Engineer: The target is a plasmid stabilization protein from an unclassified Sulfuricurvum, possibly just one domain of it, and the binder is a nanobody.

Target sequence: MNKIEYTQDSLDELDELIAHIYQDSPSRAKSYLTRIEKAISNLSIFPNVGVMCSKKHINVDCRILIVDNYLVFYHYAQQYKLVKILHIVYGNIQYQKLFS

Starting design: QVQLQESGGGLVQPGGSLTLSCAASGYTFSLRAMGWFRQAPGKENEGVAAINPGGSSTTYADSVKGRFTISRDNAKDTVYLRMNSLKPEDTAIYYCASGLTKSLEVRDYYYWGQGTQVTVSS

A model of the two together, with the target as the first chain:
């Protein structure tokens, strides 16, 4: 089983997304958090399921897990049995500035 | 199952300090907001301090600003309340709570600890 760690950026990004939904619907916010948490937890067993960032023309050693309209950017450090969650963003954002 | 367990309460003189801890288990602590609440005898439960999941944002009740500090350690699944310059009116049972977003409102919190007594008396 691989350990899952969240970067500070990914925690703040997810918090902002959840807080925004919560203003309109606490129940929808809970449902969304549950869905994304479950999808991320599956990376502990299946860390290579995400699309390589290079296939999306992002020159970073990372992968992308798609959850509904949201993208989870992560790095799998196999030698440490570690999945590091780098960013959680809405799918229509320009990705280049996340890594610059 | 979610469990929240407070500790660190006790008897302290006015002007003194205490640090409360709340150990969490049974859920992904780093993805949840945490709050501290208190209930004095004969009074309603009130929000004291709250912190977002990442720990980058906090909010405080006006009555404790500048005296109390909320913090969290996501590696240890623990939230803290450092209380300085304690006053008799801070006497209460203190509860930690977990919810989706940072808030001082009781209704925004879904999981609650059992409470720890803080008594400020000379």
């Amino acid at each position: 089983m691989n350990k899952i760690e969240y970067t500070q950026d990914s925690l703040d990004e997810l918090d902002e997304l959840i807080a925004h939904i919560y203003q309109d619907s606490p129940s929808r916010a809970k449902s969304y958090l549950t869905r994304i948490e479950k999808a991320i937890s599956n990376l502990s067993i299946f860390p290579n399921v995400g699309v390589m960032c290079s296939k999306k023309h992002i020159n970073v050693d990372c992968r992308i897990l798609i959850v509904d309209n949201y993208l989870v950017f992560y790095h799998y450090a196999q030698q440490y049995k570690l999945v590091k969650i780098l960013h959680i963003v809405y799918g229509n954002i320009q990705y280049q500035k996340l890594f610059s | 199952q979610v469990q929240l367990q407070e500790s660190g309460g006790g008897l302290v003189q006015p002007g003194g300090s205490l640090t409360l801890s709340c150990a969490a288990s049974g859920y992904t602590f780093s993805l949840r907001a945490m709050g501290w609440f208190r209930q004095a005898p004969g009074k309603e439960n009130e929000g004291v301090a709250a912190i977002n999941p990442g720990g980058s944002s906090t909010t405080y009740a006006d009555s404790v600003k500048g005296r109390f500090t909320i913090s969290r350690d996501n590696a240890k699944d623990t939230v803290y309340l450092r209380m300085n310059s304690l006053k008799p009116e801070d006497t209460a049972i203190y509860y930690c709570a977990s919810g989706l977003t940072k808030s001082l409102e009781v209704r925004d919190y879904y999981y609650w600890g059992q409470g720890t007594q803080v008594t400020v008396s000379s």

Where is the site?

Analyst: It is a mostly helical surface running from the target's Gln8 to Glu37, plus Tyr6 on a strand. Every structure and binding effect here is a computed prediction, not a measurement. Numbering is sequential along each chain, with no antibody scheme. Each variant makes one swap in the binder and is compared with the working design, the best so far.

Engineer: In CDR1, Leu31 packs against the target's Tyr6 and Glu37. With methionine in place of Leu31, would you predict a stronger or weaker binder?

Analyst: Much weaker, so the starting design stays. No reliable bound arrangement emerges. Methionine is also hydrophobic, but longer and more flexible, which may suit this spot poorly.

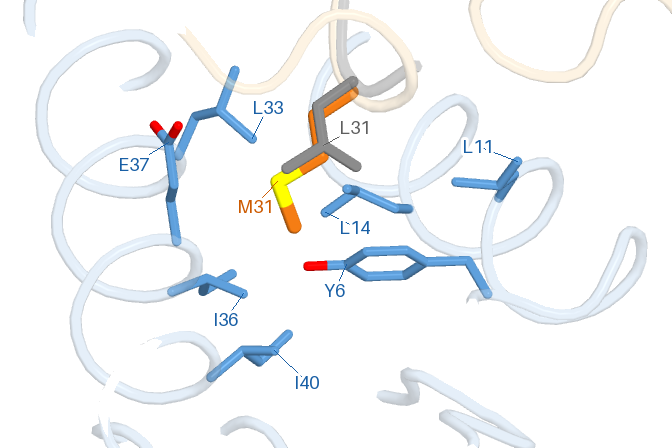
Methionine in place of binder Leu31 near target Tyr6 and Glu37, with the old side chain gray, the new one orange and target residues blue. Dashes in these pictures mark polar contacts in a single prediction; only those that persist from model to model count as bonds in the text.

Engineer: Pro53 in CDR2 rests against the target's Asp15. Good or bad for predicted binding: tyrosine in place of Pro53?

Analyst: Neither, and proline stays. Tyrosine touches the target's Asp15 and Leu14, while binder Leu31 gains packing on Leu14 and binder Asn52 on Asp15. There seems to be room for a ring, but no reward.

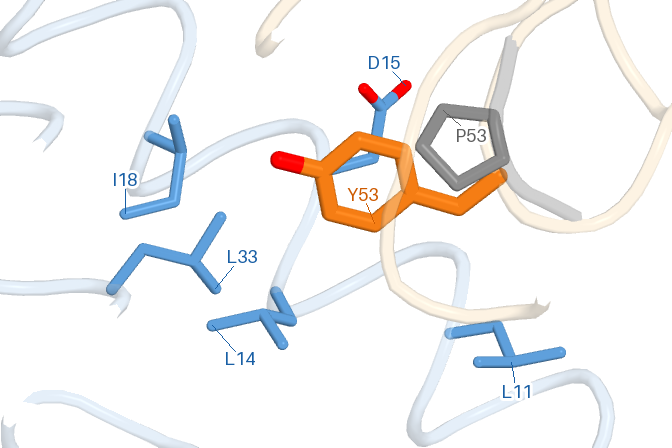
Tyrosine in place of binder Pro53, with target Leu14 and Asp15.

Engineer: Back to the leucine against the target's Tyr6 and Glu37. Does the variant with phenylalanine in place of Leu31 lose predicted affinity?

Analyst: Yes, it does. The ring keeps both contacts and adds the target's Leu11, Leu14 and Leu33. Binder Thr28 gains packing and a backbone hydrogen bond with target Glu37, and binder Ser30 meets target Leu11. Those additions don't explain a loss; perhaps the ring fits only with strain.

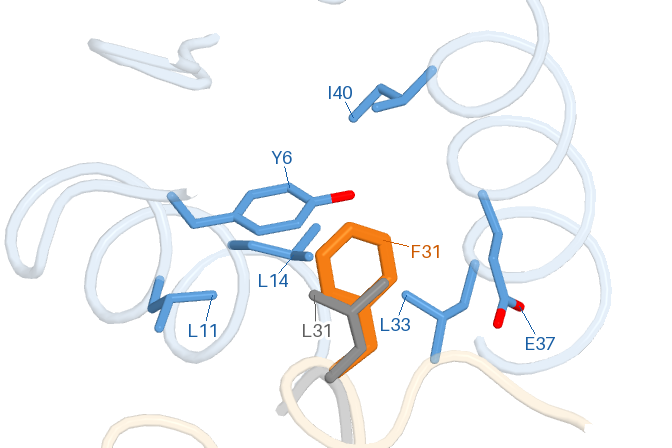
Phenylalanine in place of binder Leu31, with target Tyr6, Leu11, Leu14, Leu33 and Glu37.

Engineer: Arg32 in CDR1 lies against the target's Leu33 and forms a salt bridge with its Glu37. Predicted gain, loss or no change from tyrosine in place of Arg32?

Analyst: A large loss. Tyrosine touches the same two residues, but a neutral hydrogen bond replaces the salt bridge. That suggests the positive charge is useful beside this glutamate.

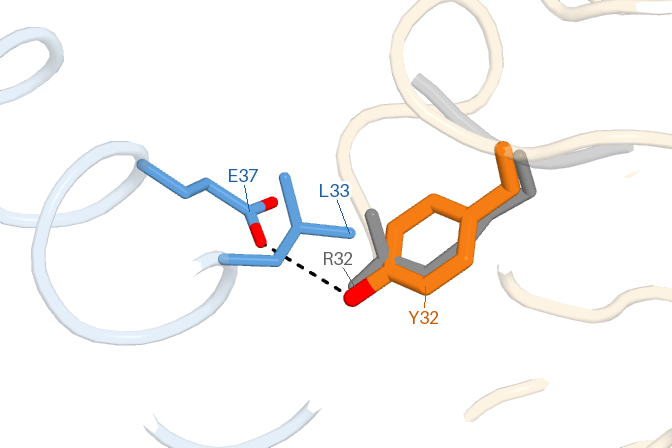
Tyrosine in place of binder Arg32, with target Leu33 and Glu37.

Engineer: Asp108 in CDR3 packs against the target's Tyr22 and hydrogen-bonds to it. Would glutamate in place of Asp108 be expected to bind more strongly or more weakly?

Analyst: Far more weakly. Both interactions survive, so the contacts offer no explanation. The extra methylene may make the same bond more costly to hold in position.

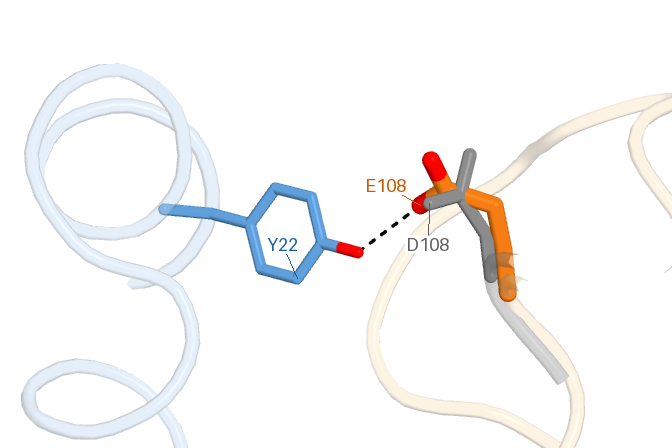
Glutamate in place of binder Asp108, with target Tyr22.

Engineer: Ser56 in CDR2 hydrogen-bonds to the target's Asp12. Is glycine in place of Ser56 good or bad for modelled binding?

Analyst: Very bad. Glycine makes no lasting contact, and new packing of binder Thr28 on target Glu37 and binder Leu31 on target Leu14 doesn't compensate. The likely cost is the hydroxyl that paired with the carboxylate, and perhaps a looser loop.

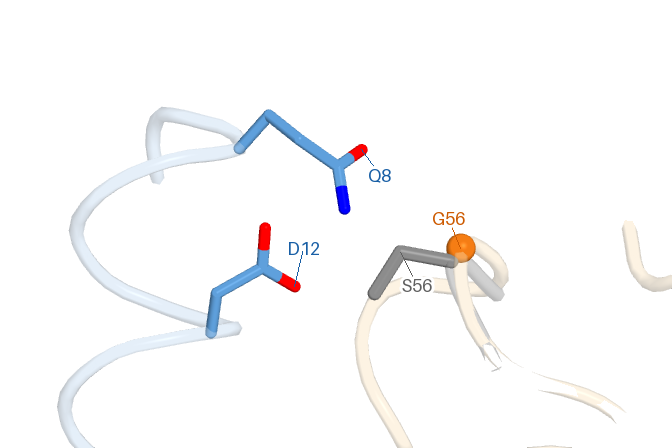
Glycine in place of binder Ser56, with target Gln8 and Asp12.

Engineer: Take the arginine touching the target's Leu33 and Glu37 again. Does leucine in place of Arg32 cost predicted affinity?

Analyst: Yes, a great deal. Leucine only grazes the target's Leu33 and has no salt bridge, though binder Ser30 picks up target Leu11. As with tyrosine, losing the long, charged side chain is a plausible cause.

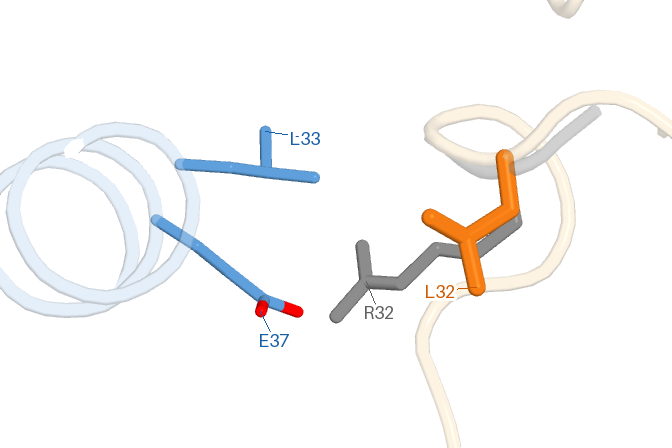
Leucine in place of binder Arg32, with target Leu33 and Glu37.

Engineer: What about tyrosine in place of Leu31, the residue lying on the target's Tyr6 and Glu37: computed gain, loss or no change?

Analyst: A large loss, with no dependable binding mode. Phenylalanine already fares poorly, and tyrosine adds a hydroxyl that may be hard to accommodate among the target's leucines.

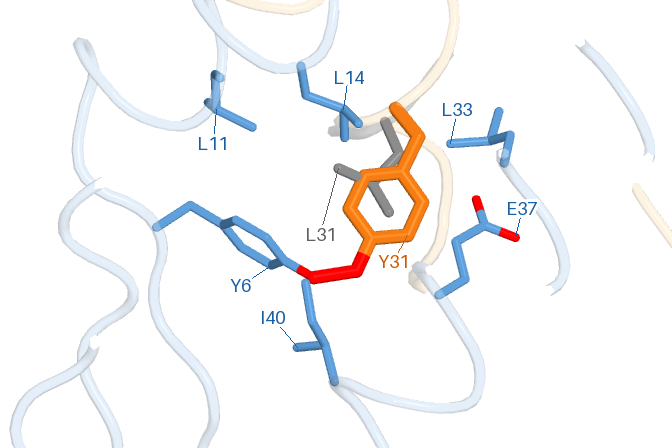
Tyrosine in place of binder Leu31, with target Tyr6, Leu11, Leu14, Leu33 and Glu37.

Engineer: Tyr110 in CDR3 just brushes the target's Tyr22 and Pro26. With aspartate in place of Tyr110, is the predicted binder stronger or weaker?

Analyst: Stronger, and this becomes the working design. The aspartate holds no steady contact, and binder Arg32 loses its salt bridge to target Glu37, so direct contacts don't account for the gain. A negative charge near the target's Lys30 may help at a distance.

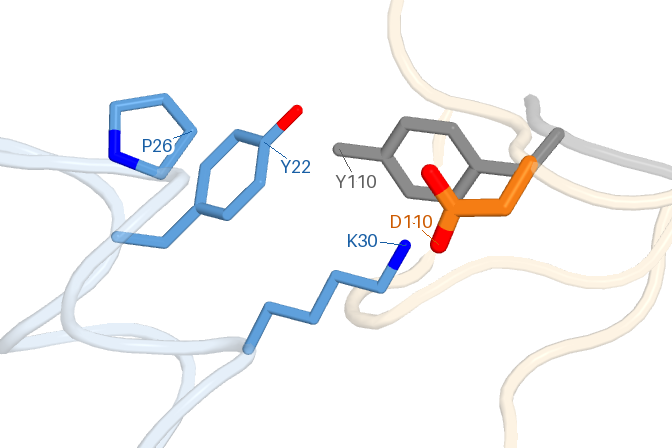
Aspartate in place of binder Tyr110, with target Tyr22, Pro26 and Lys30.

Engineer: Gly54 in CDR2 makes a backbone hydrogen bond with the target's Gln8. Good or bad for expected binding: isoleucine in place of Gly54?

Analyst: Very bad, and the complex no longer takes a trustworthy shape. Glycine allows close approach and backbone angles that other residues resist, and a branched side chain could spoil either.

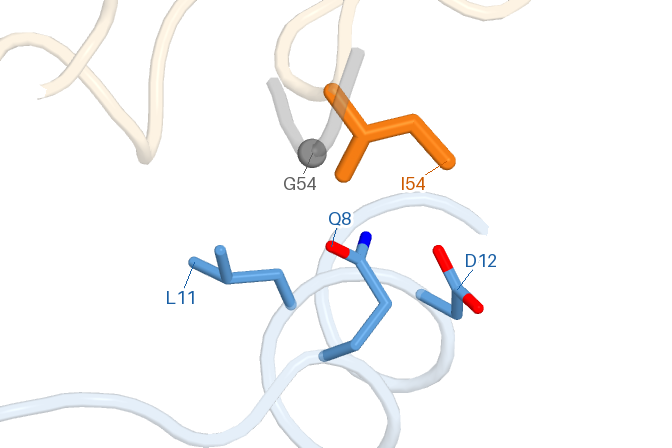
Isoleucine in place of binder Gly54, with target Gln8, Leu11 and Asp12.

Engineer: At that same backbone contact with the target's Gln8, does threonine in place of Gly54 lose predicted affinity?

Analyst: Yes, heavily, again without a convincing bound structure. A smaller, polar side chain is no remedy, which points to space or backbone shape more than polarity.

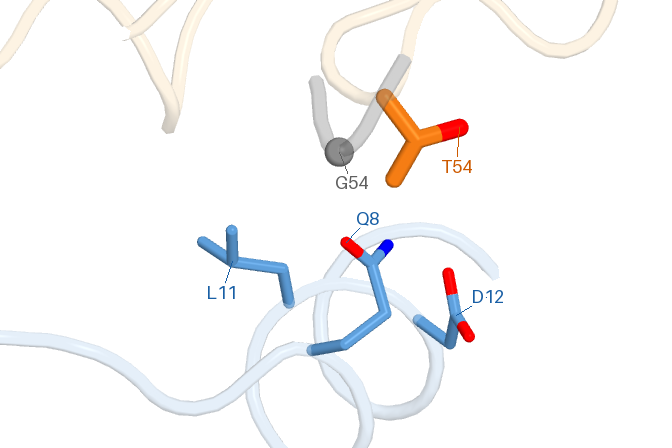
Threonine in place of binder Gly54, with target Gln8, Leu11 and Asp12.

Engineer: Thr101 in CDR3 sits against the target's Tyr22. Modelled gain, loss or no change from tyrosine in place of Thr101?

Analyst: A large loss. The ring touches the target's Ala19 as well as Tyr22. Binder Arg32 regains its salt bridge to target Glu37, binder Asp110 forms one with target Lys30, and binder Asn52 packs on target Asp15. None of that explains the drop, though the ring may be too big for threonine's place.

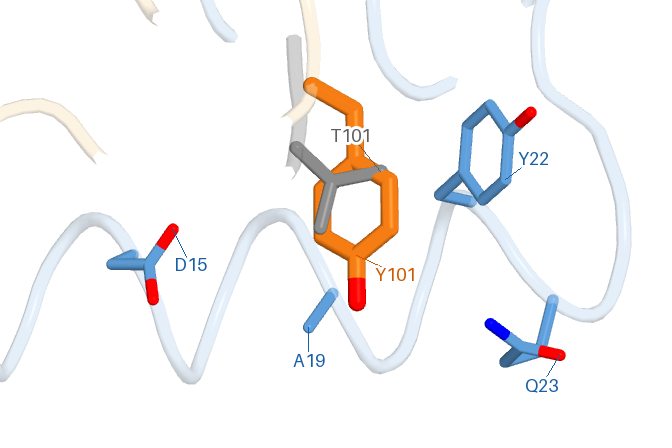
Tyrosine in place of binder Thr101, with target Ala19 and Tyr22.

Engineer: Would you expect a stronger or weaker binder with phenylalanine in place of Gly54, whose backbone bonds to the target's Gln8?

Analyst: Much weaker, with no credible placement on the target. Unlike isoleucine and threonine, phenylalanine doesn't branch at its first side-chain carbon, so such branching is probably not the whole problem.

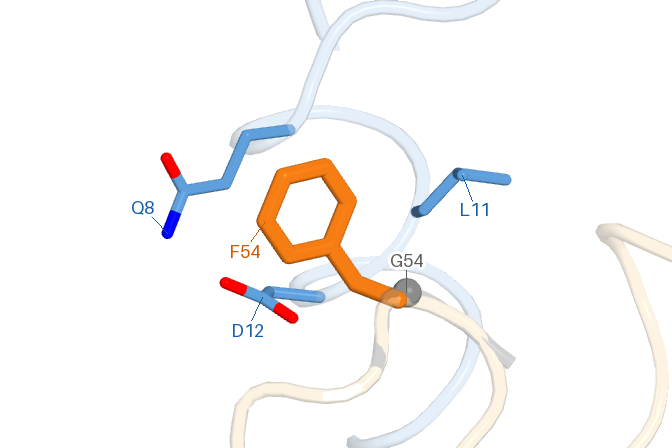
Phenylalanine in place of binder Gly54, with target Gln8, Leu11 and Asp12.

Engineer: And tryptophan in place of Gly54, at the same hydrogen bond to the target's Gln8: good or bad in the prediction?

Analyst: Very bad, and the binding mode is again uncertain. All these replacements suggest a turn that needs glycine's flexibility or its lack of bulk.

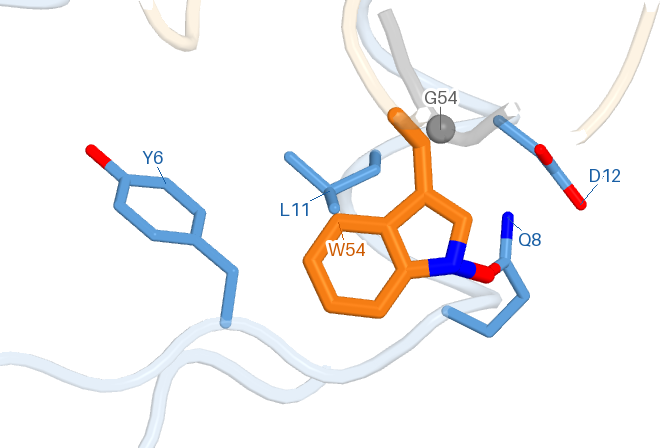
Tryptophan in place of binder Gly54, with target Tyr6, Gln8, Leu11 and Asp12.

Engineer: Asn52 in CDR2 hydrogen-bonds to the target's Asp15. Is the variant with leucine in place of Asn52 predicted to lose affinity?

Analyst: Yes, by a wide margin, and no reliable complex forms in the model. Leucine is similar in size, but its side chain cannot donate a hydrogen bond, which probably leaves the carboxylate facing a nonpolar surface.

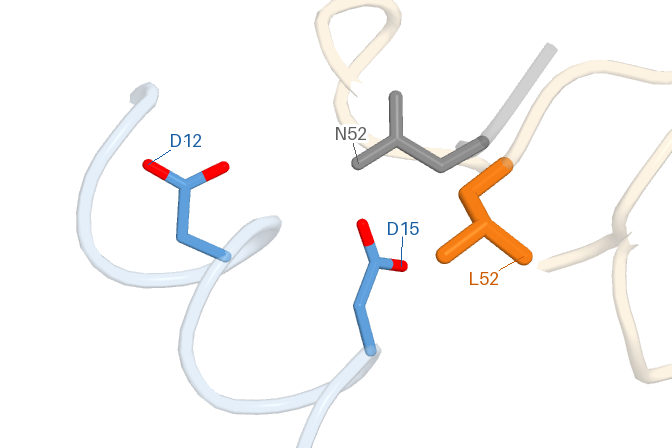
Leucine in place of binder Asn52, with target Asp12 and Asp15.

Engineer: Leu31 still packs against the target's Tyr6 and Glu37. Predicted gain, loss or no change from isoleucine in place of Leu31?

Analyst: A gain, so isoleucine joins Asp110 in the working design. It keeps both contacts and adds the target's Leu14 and Leu33. Binder Thr28 now packs on target Glu37, and binder Asp110 forms a salt bridge with target Lys30. Phenylalanine reaches those leucines too, so the advantage probably lies in shape: compact and branched, where methionine is long and the rings are bulky.

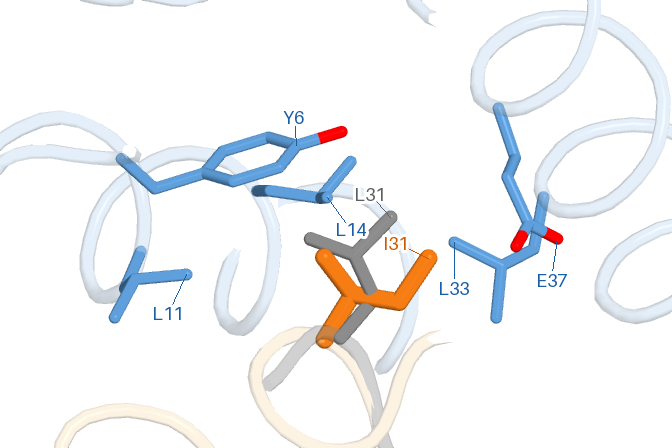
Isoleucine in place of binder Leu31, with target Tyr6, Leu14, Leu33 and Glu37.

Engineer: Returning to the threonine on the target's Tyr22, does the model make alanine in place of Thr101 a stronger or weaker binder?

Analyst: Far weaker. Alanine has no persistent contact, although binder Thr28 gains a backbone hydrogen bond with target Glu37. With tyrosine also unfavorable, this position seems to need enough side chain to reach the target's Tyr22 without crowding it.

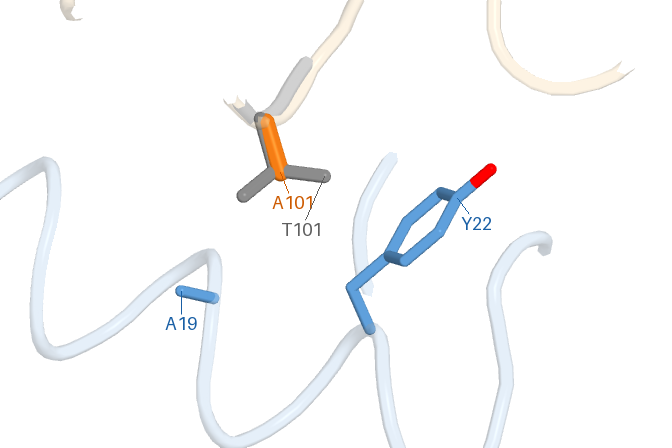
Alanine in place of binder Thr101, with target Ala19 and Tyr22.

Engineer: Asp110 now pairs with the target's Lys30. Good or bad for computed binding: tyrosine in place of Asp110, restoring the original residue?

Analyst: Bad, so aspartate stays. Tyrosine merely skims the target's Tyr22, Pro26 and Lys30. Binder Arg32 recovers its contacts with target Leu33 and Glu37, and binder Thr28 adds a backbone hydrogen bond with that glutamate, but these don't offset the change. Aspartate is preferred alongside either Leu31 or Ile31, which supports a role for its charge.

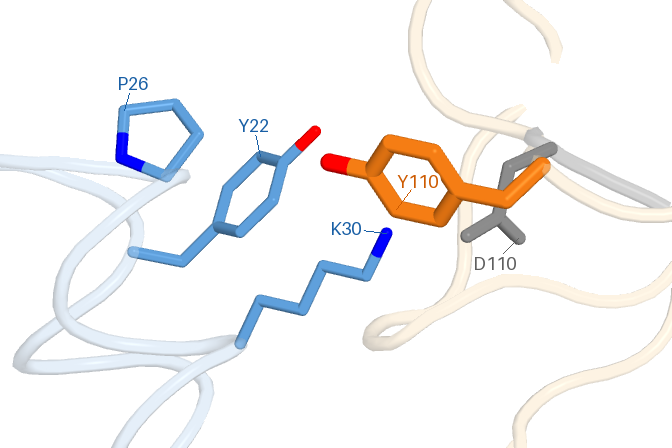
Tyrosine in place of binder Asp110, with target Tyr22, Pro26 and Lys30.

Engineer: Pro53 still leans on the target's Asp15. Does serine in place of Pro53 lose predicted affinity?

Analyst: Yes. Serine hydrogen-bonds to the backbone of the target's Leu11, but the packing on Asp15 goes, as does binder Ser30's contact with Leu11. Since tyrosine is tolerated, packing surface may matter more here than proline's rigidity.

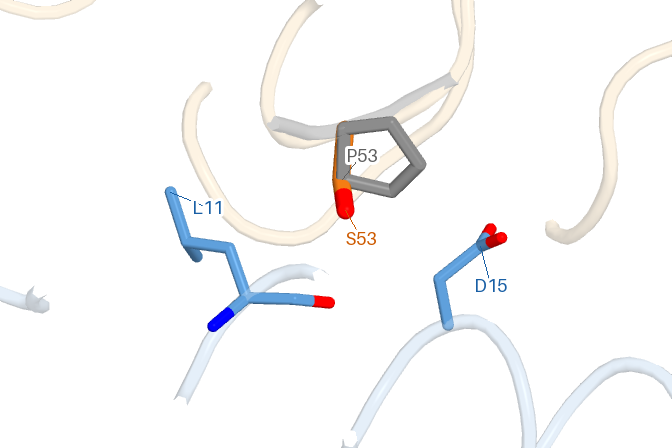
Serine in place of binder Pro53, with target Leu11 and Asp15.

Engineer: Which design comes out best overall?

Analyst: The one with isoleucine in place of Leu31 and aspartate in place of Tyr110. It is predicted to bind better than the starting design, and its interface is modelled with confidence.

Final design: QVQLQESGGGLVQPGGSLTLSCAASGYTFSIRAMGWFRQAPGKENEGVAAINPGGSSTTYADSVKGRFTISRDNAKDTVYLRMNSLKPEDTAIYYCASGLTKSLEVRDYDYWGQGTQVTVSS

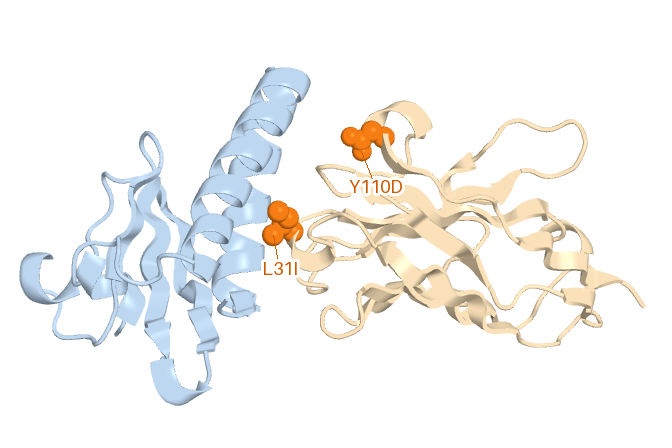
The whole final complex, with the target pale blue, the binder pale orange and the side chains that differ from the start as orange spheres.

Engineer: So what does this target want from a binder?

Analyst: In CDR1, the predictions favor compact, branched Ile31 against the target's Tyr6, Leu14, Leu33 and Glu37, and disfavor methionine or aromatic rings there. Binder Thr28 and Ser30 add contacts with target Glu37 and Leu11. Arginine is preferred over tyrosine or leucine at binder position 32, though that comparison comes from the starting design and its salt bridge is absent from the final one.

In CDR2, they favor the hydrogen-bonding side chains Asn52 and Ser56 facing the target's Asp15 and Asp12, a residue that can pack at position 53, and glycine at 54 beside the target's Gln8.

In CDR3, they favor modestly sized Thr101 and short, acidic Asp108 against the target's Tyr22, with Asp110 near its Lys30. Binder Leu100, never varied, lies across the target's Tyr22, Ala29 and Lys30.

The predictions argue against adding a side chain at binder position 54, removing the hydrogen-bond partners of the target's aspartates, or enlarging a residue just to collect contacts, since the larger rings tried here touch more of the target without improving modelled binding.